How does a small helical protein grip a surface that is part oily and part charged? This site on a GyrI-like domain-containing protein from Paenibacillus mixes tryptophans and tyrosines with lysine, arginine and aspartate. A binder has to cover the rings without stranding polar groups away from water.

The target sequence: MMNITIVNDTREFQLYGVSMQAEGNASIPEAMKKLLDEVWREVRGKKLPHKGINHVLYDRDRILFAGVELHSTPDAGTVLARKDISFQHYAYWKHIGPYNQLGATHESMRQAIRASGRQHTYPYMEIYGHWDEDPYKLQTEILYPLQLVKPGEESAIAGARL

The starting minibinder, 82 residues long: NELKKLLRKLREFARKGKYGEIESFMEKILDFSEKDFDDDDDDTDLFSQLFAFYMYFNPGSTPKEYEKLAKSIIKLAEEYLK

Every structure and binding outcome here comes from computation, not experiment. Each mutant is made from, and compared with, the best design so far, called the template. Edits are always in the binder.

## Positions 23, 34, 58 and 66

Does a mutant with threonine in place of Glu23, glutamine in place of both Glu34 and Asn58, and proline in place of Tyr66 bind less well than the starting design? Yes, it is predicted to bind less well.

In the template, Glu23 forms a salt bridge with target Arg44, and Asn58 rests against target Trp40 and Gly52. The mutant cannot be placed reliably. Losing the charge pair or putting proline into helix 4 could be responsible, and the edits are dropped.

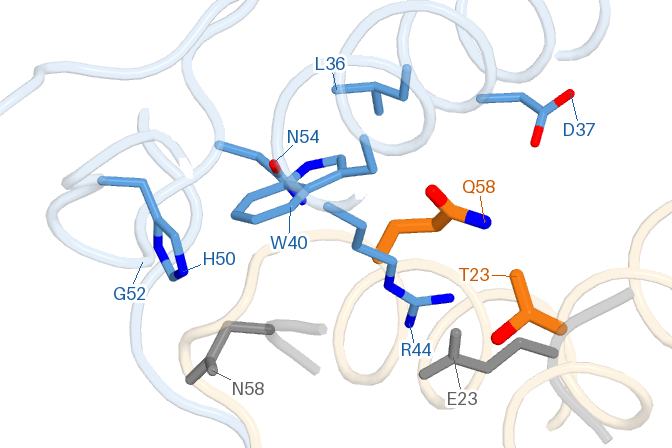
Glutamine in place of Asn58 and threonine in place of Glu23, laid onto the earlier pose, with old side chains gray, new ones orange, and target residues such as Trp40 and Arg44 blue. Each close-up shows one of several predicted models, with close polar atoms joined by dashes; the text follows the consensus of the predictions, so the two can differ.

## Positions 58, 59, 60 and 69

Should affinity rise with glutamine in place of Asn58, alanine in place of Pro59, threonine in place of Gly60 and methionine in place of Leu69? Yes, an increase is expected.

At the end of helix 3, positions 58 and 59 stay against target Trp40, with Ala59 giving up target Arg44 and taking over the contact with Gly52. Thr60 has no lasting partner. On helix 4, flexible Met69 settles against target Trp131, which leucine only grazed. That packing may help, though no edit is tested alone. All four enter the template.

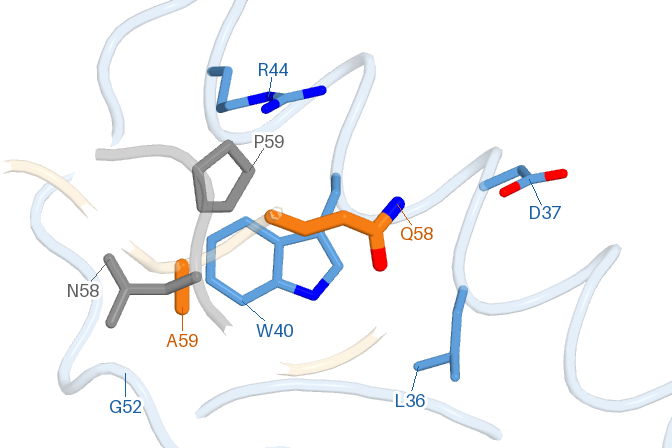
Glutamine in place of Asn58 and alanine in place of Pro59 near target Trp40 and Gly52, with the old binder laid onto the new pose.

## Positions 23, 27, 58 and 68

Is it an improvement to put glycine in place of Glu23, aspartate in place of Glu27, arginine in place of Gln58 and glutamate in place of Lys68? No, the prediction is a large step backward.

No dependable pose emerges. The edits remove the salt bridge to target Arg44 and replace side chains lying on target Trp40 and Trp131, so several causes are possible. The template stands.

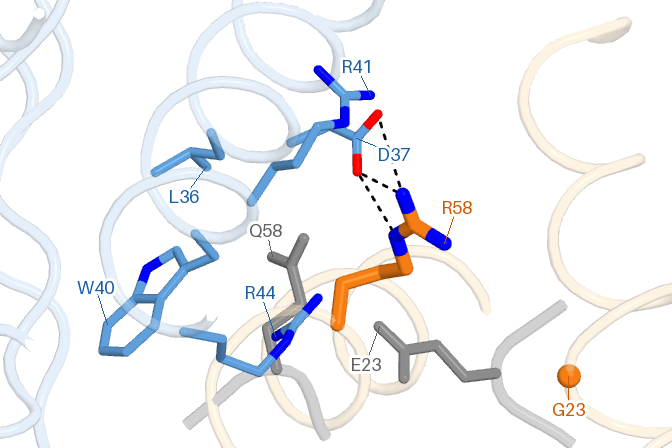
Arginine in place of Gln58 and glycine in place of Glu23, with target Trp40, Arg41 and Arg44.

## Positions 47, 54 and 58

Are valine in place of Phe47, lysine in place of Tyr54 and alanine in place of Gln58 favourable for binding? Together they are predicted to be strongly unfavourable.

The template's Tyr54 lies along target Lys33 and hydrogen-bonds to Asp37, while Phe47 and Gln58 cover target Pro29 and Trp40. The mutant's placement is uncertain, plausibly because helix 3 has lost so much packing surface. It is set aside.

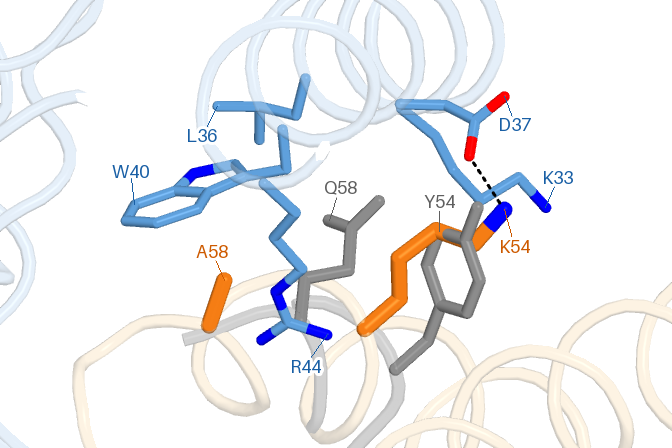
Alanine in place of Gln58 and lysine in place of Tyr54, with target Lys33, Asp37 and Trp40.

## Positions 27 and 54

Does binding weaken with tyrosine in place of Glu27 and glutamine in place of Tyr54? Yes, modelled binding is far weaker.

Removing Glu27 ought to ease repulsion from target Asp37, yet no convincing complex forms. Glutamine may be a poor substitute for Tyr54's combination of ring and hydroxyl, or the new tyrosine may crowd the interface. Neither edit stays.

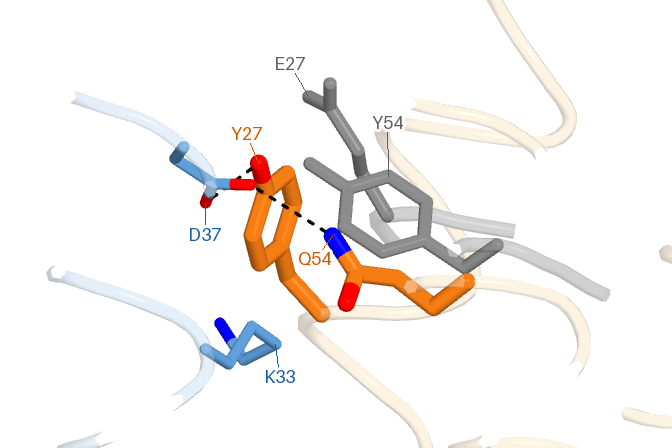
Glutamine in place of Tyr54 and tyrosine in place of Glu27, with target Lys33 and Asp37.

## Positions 49, 51, 56 and 69

Should affinity increase with methionine in place of Gln49, isoleucine in place of Phe51, leucine in place of Tyr56 and aspartate in place of Met69? No, a large decrease is expected.

In the template, Phe51 meets target Met32 and Lys33, and both Tyr56 and Met69 meet target Trp131. The mutant has no trustworthy pose to inspect, but disturbing both patches at once is a plausible cause. The template is unchanged.

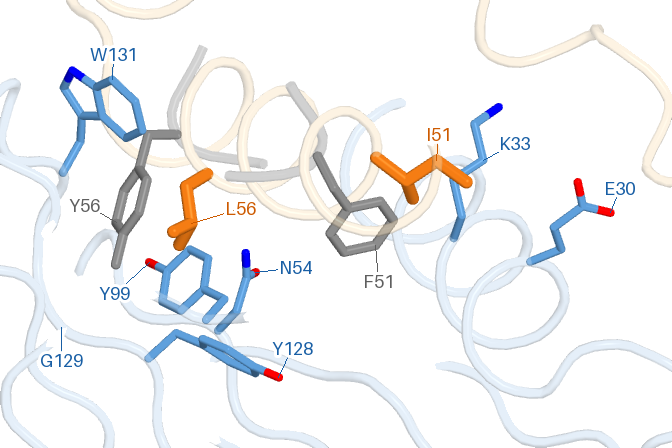
Leucine in place of Tyr56 and isoleucine in place of Phe51, with target Lys33, Tyr99 and Trp131.

## Positions 56 and 61

Do histidine in place of Tyr56 and aspartate in place of Ser61 improve on the template? Yes, an improvement is predicted.

His56 keeps tyrosine's contacts with target His130 and Trp131 and adds a hydrogen bond to target Tyr99. In the loop, Asp61 brings a negative charge to the fringe of target Arg44. Either could contribute, and both are kept.

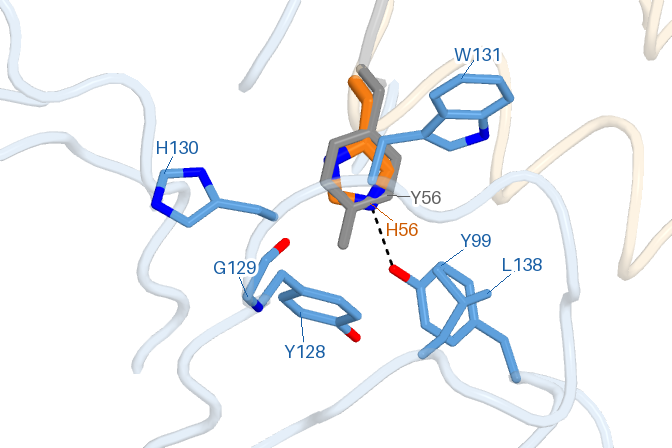
Histidine in place of Tyr56, with target Tyr99, His130 and Trp131.

## Positions 47 and 59

Are isoleucine in place of Phe47 and glutamine in place of Ala59 favourable or unfavourable? The computed effect is strongly unfavourable.

Gln59 preserves alanine's packing and adds a hydrogen bond to the backbone of target Gly52. However, Ile47 loses target Pro29, and hydrogen bonds to target Ser27, Glu30 and Lys33 disappear elsewhere. The binder may shift to accommodate the longer glutamine, paying for one bond with others. Both edits are discarded.

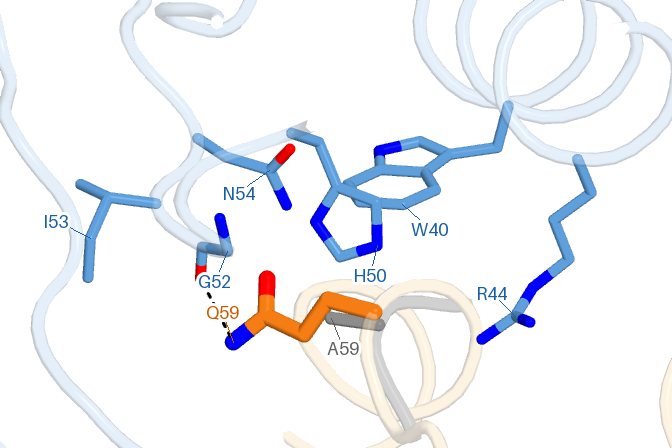
Glutamine in place of Ala59, with target Trp40 and Gly52.

## Positions 24 and 66

Does a mutant with alanine in place of Ser24 and lysine in place of Tyr66 bind less well? No, it is predicted to bind better.

The contacts do not explain this. Position 24 stays off the target, and Lys66 trades a hydrogen bond with target Arg44 for a close approach of two positive charges. Alanine might stabilize helix 2, but that is conjecture. Both edits go forward.

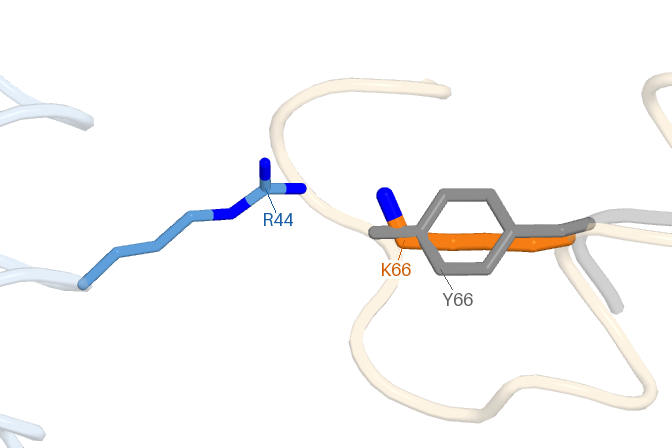
Lysine in place of Tyr66, with target Arg44.

## Positions 6, 27, 49 and 55

Is higher affinity expected with lysine in place of Leu6, glycine in place of Glu27, histidine in place of Gln49 and isoleucine in place of Met55? Yes, a gain is expected.

Gly27 removes a negative charge beside target Asp37, which may relieve repulsion. Ile55 retains target Leu36 and makes a backbone hydrogen bond to target Asn54, though in this model it lacks methionine's contacts with target Tyr99 and Tyr128. His49 stays on target Pro135, and Lys6 has no stable contact. The four share the credit and join the template.

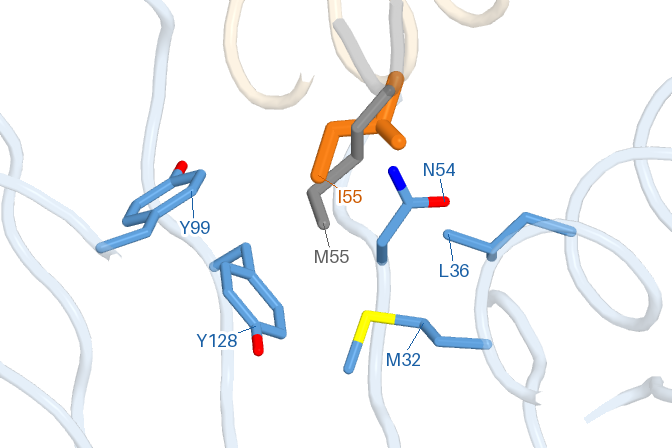
Isoleucine in place of Met55, with target Leu36, Asn54, Tyr99 and Tyr128.

## Positions 46 and 56

Is a mutant with alanine in place of Leu46 and glycine in place of His56 an improvement? No, it is a predicted step backward.

Position 46 is off the interface either way. Gly56 loses target Tyr99 and His130 and only brushes Trp131. Lost packing on that tryptophan, or a more flexible helix 3, could explain the result. The template stays.

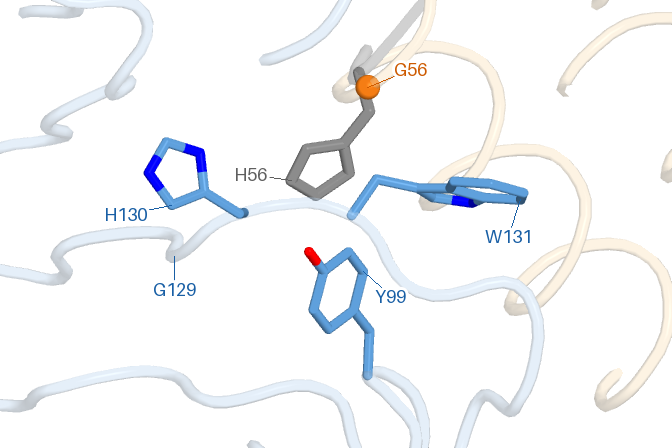
Glycine in place of His56, with target Tyr99, His130 and Trp131.

## Positions 32, 52, 59 and 66

Is it favourable to put leucine in place of both Phe32 and Ala52, proline in place of Ala59 and aspartate in place of Lys66? No, the prediction is very unfavourable.

The template's Phe32 covers target Pro29, Glu30 and Lys33, while Ala52 and Ala59 sit against target Tyr99 and Trp40. Where a methyl group already reaches a ring, leucine may not fit, but without a reliable pose this remains a guess. Nothing is carried forward.

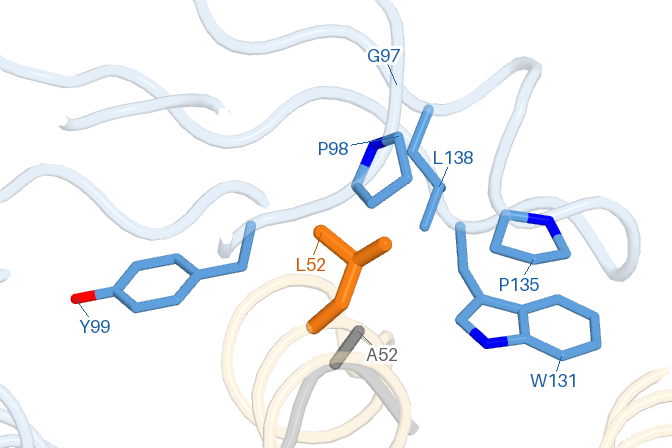
Leucine in place of Ala52, with target Pro98, Tyr99 and Trp131.

## Positions 32, 44, 51 and 54

Does binding suffer with tyrosine in place of Phe32, valine in place of Thr44, arginine in place of Phe51 and methionine in place of Tyr54? Yes, predicted binding is much weaker.

Positions 32, 51 and 54 largely let go of the target helix running from Pro29 to Asp37, and the hydrogen bond to Asp37 is lost. Position 44 stays marginal. This suggests that the original rings suit the surface, and Arg51 may also be repelled by target Lys33. The edits are dropped.

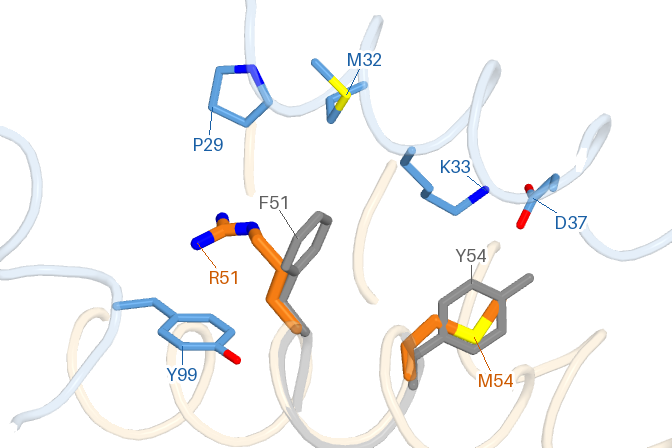
Arginine in place of Phe51 and methionine in place of Tyr54, with target Pro29, Lys33 and Asp37.

## Positions 53, 72 and 77

Should threonine in place of Phe53, alanine in place of Ser72 and leucine in place of Ala77 raise affinity? Yes, a rise is expected.

Thr53 nearly withdraws from target Trp131, while position 72 moves from target Glu133 onto that ring. Leu77 makes no consistent contact. The smaller side chain at 53 may let the tryptophan sit better against helix 4. All three edits are kept.

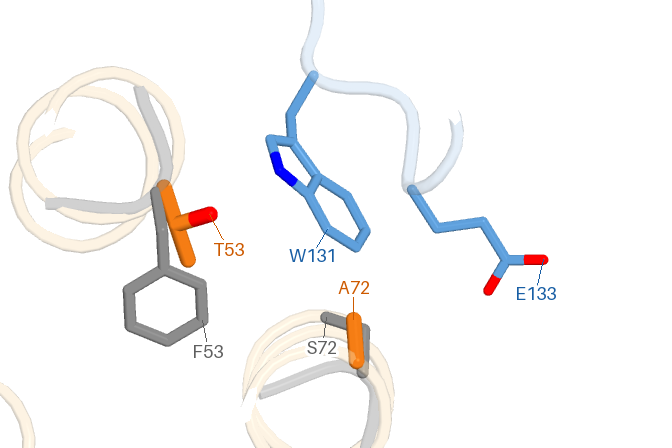
Alanine in place of Ser72 and threonine in place of Phe53, with target Trp131 and Glu133.

## Positions 47 and 65

Do arginine in place of Phe47 and leucine in place of Glu65 improve binding? No, the mutant is predicted to be on par.

Position 47 only skims target Pro29 before and after. Leu65 gains packing against target Trp131, and binder Phe51 swaps target Pro29 for Tyr99, with no apparent net benefit. The template is retained.

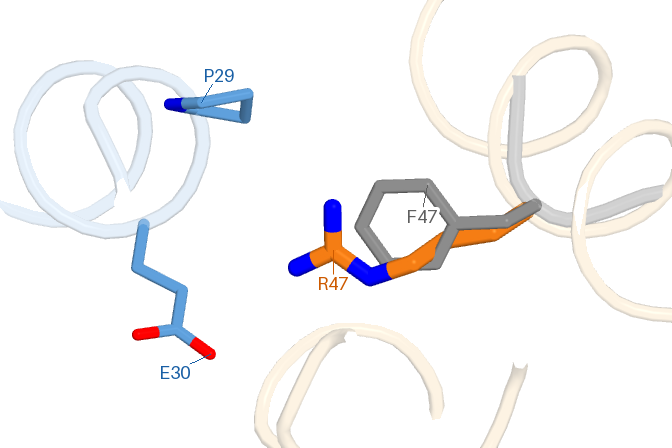
Arginine in place of Phe47, with target Pro29 and Glu30.

## Positions 47 and 56

Are arginine in place of Phe47 and serine in place of His56 favourable or unfavourable? Neither; the computed effect looks neutral.

Arg47 finds no steady partner. Ser56 loses target His130 and the hydrogen bond to Tyr99 but still lies against Trp131, suggesting that this bond is dispensable. Neither edit is adopted.

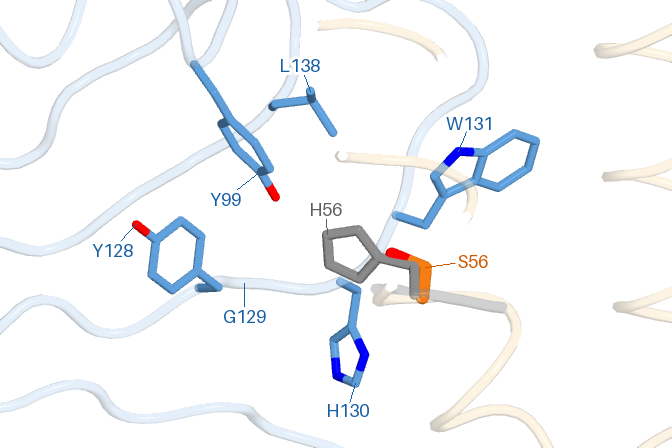
Serine in place of His56, with target Tyr99, His130 and Trp131.

## What the target wants

The overall best is the template that acquired Thr53, Ala72 and Leu77, and it is predicted to bind far better than the start.

Its sequence: NELKKKLRKLREFARKGKYGEIEAFMGKILDFSEKDFDDDDDDTDLFSHLFATYIHFQATDTPKEKEKMAKAIIKLLEEYLK

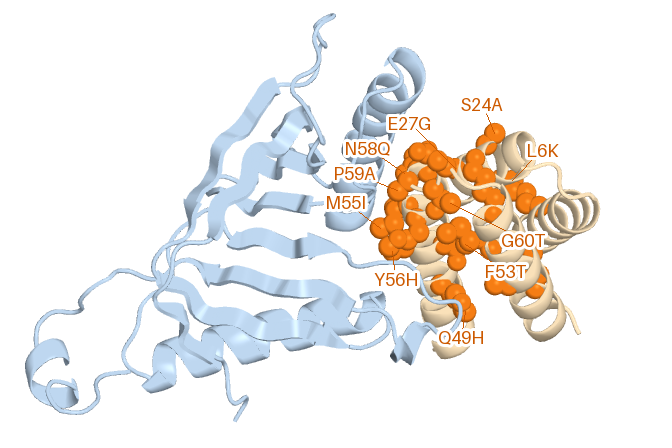
The whole final complex, with the target pale blue, the binder pale orange and side chains that differ from the start as orange spheres.

The predictions favour an interface carried by binder helix 3. Aromatic Phe51 and Tyr54 lie along target Lys33, and Tyr54 and polar Gln58 hydrogen-bond to target Asp37. In the final model, hydrophobic Ile55 meets target Leu36, Tyr99 and Tyr128, while small Ala52 and Ala59 fit against target Tyr99 and Trp40. Target Trp131 is covered by binder His56, Lys68, Met69 and Ala72, with serine apparently tolerated at 56.

Because edits always come in groups, the cautions are inferences. The predictions favour keeping the rings at binder positions 51 and 54, and avoiding bulk at 52 and 59, glycine at 56, and an acidic side chain at 27 beside target Asp37.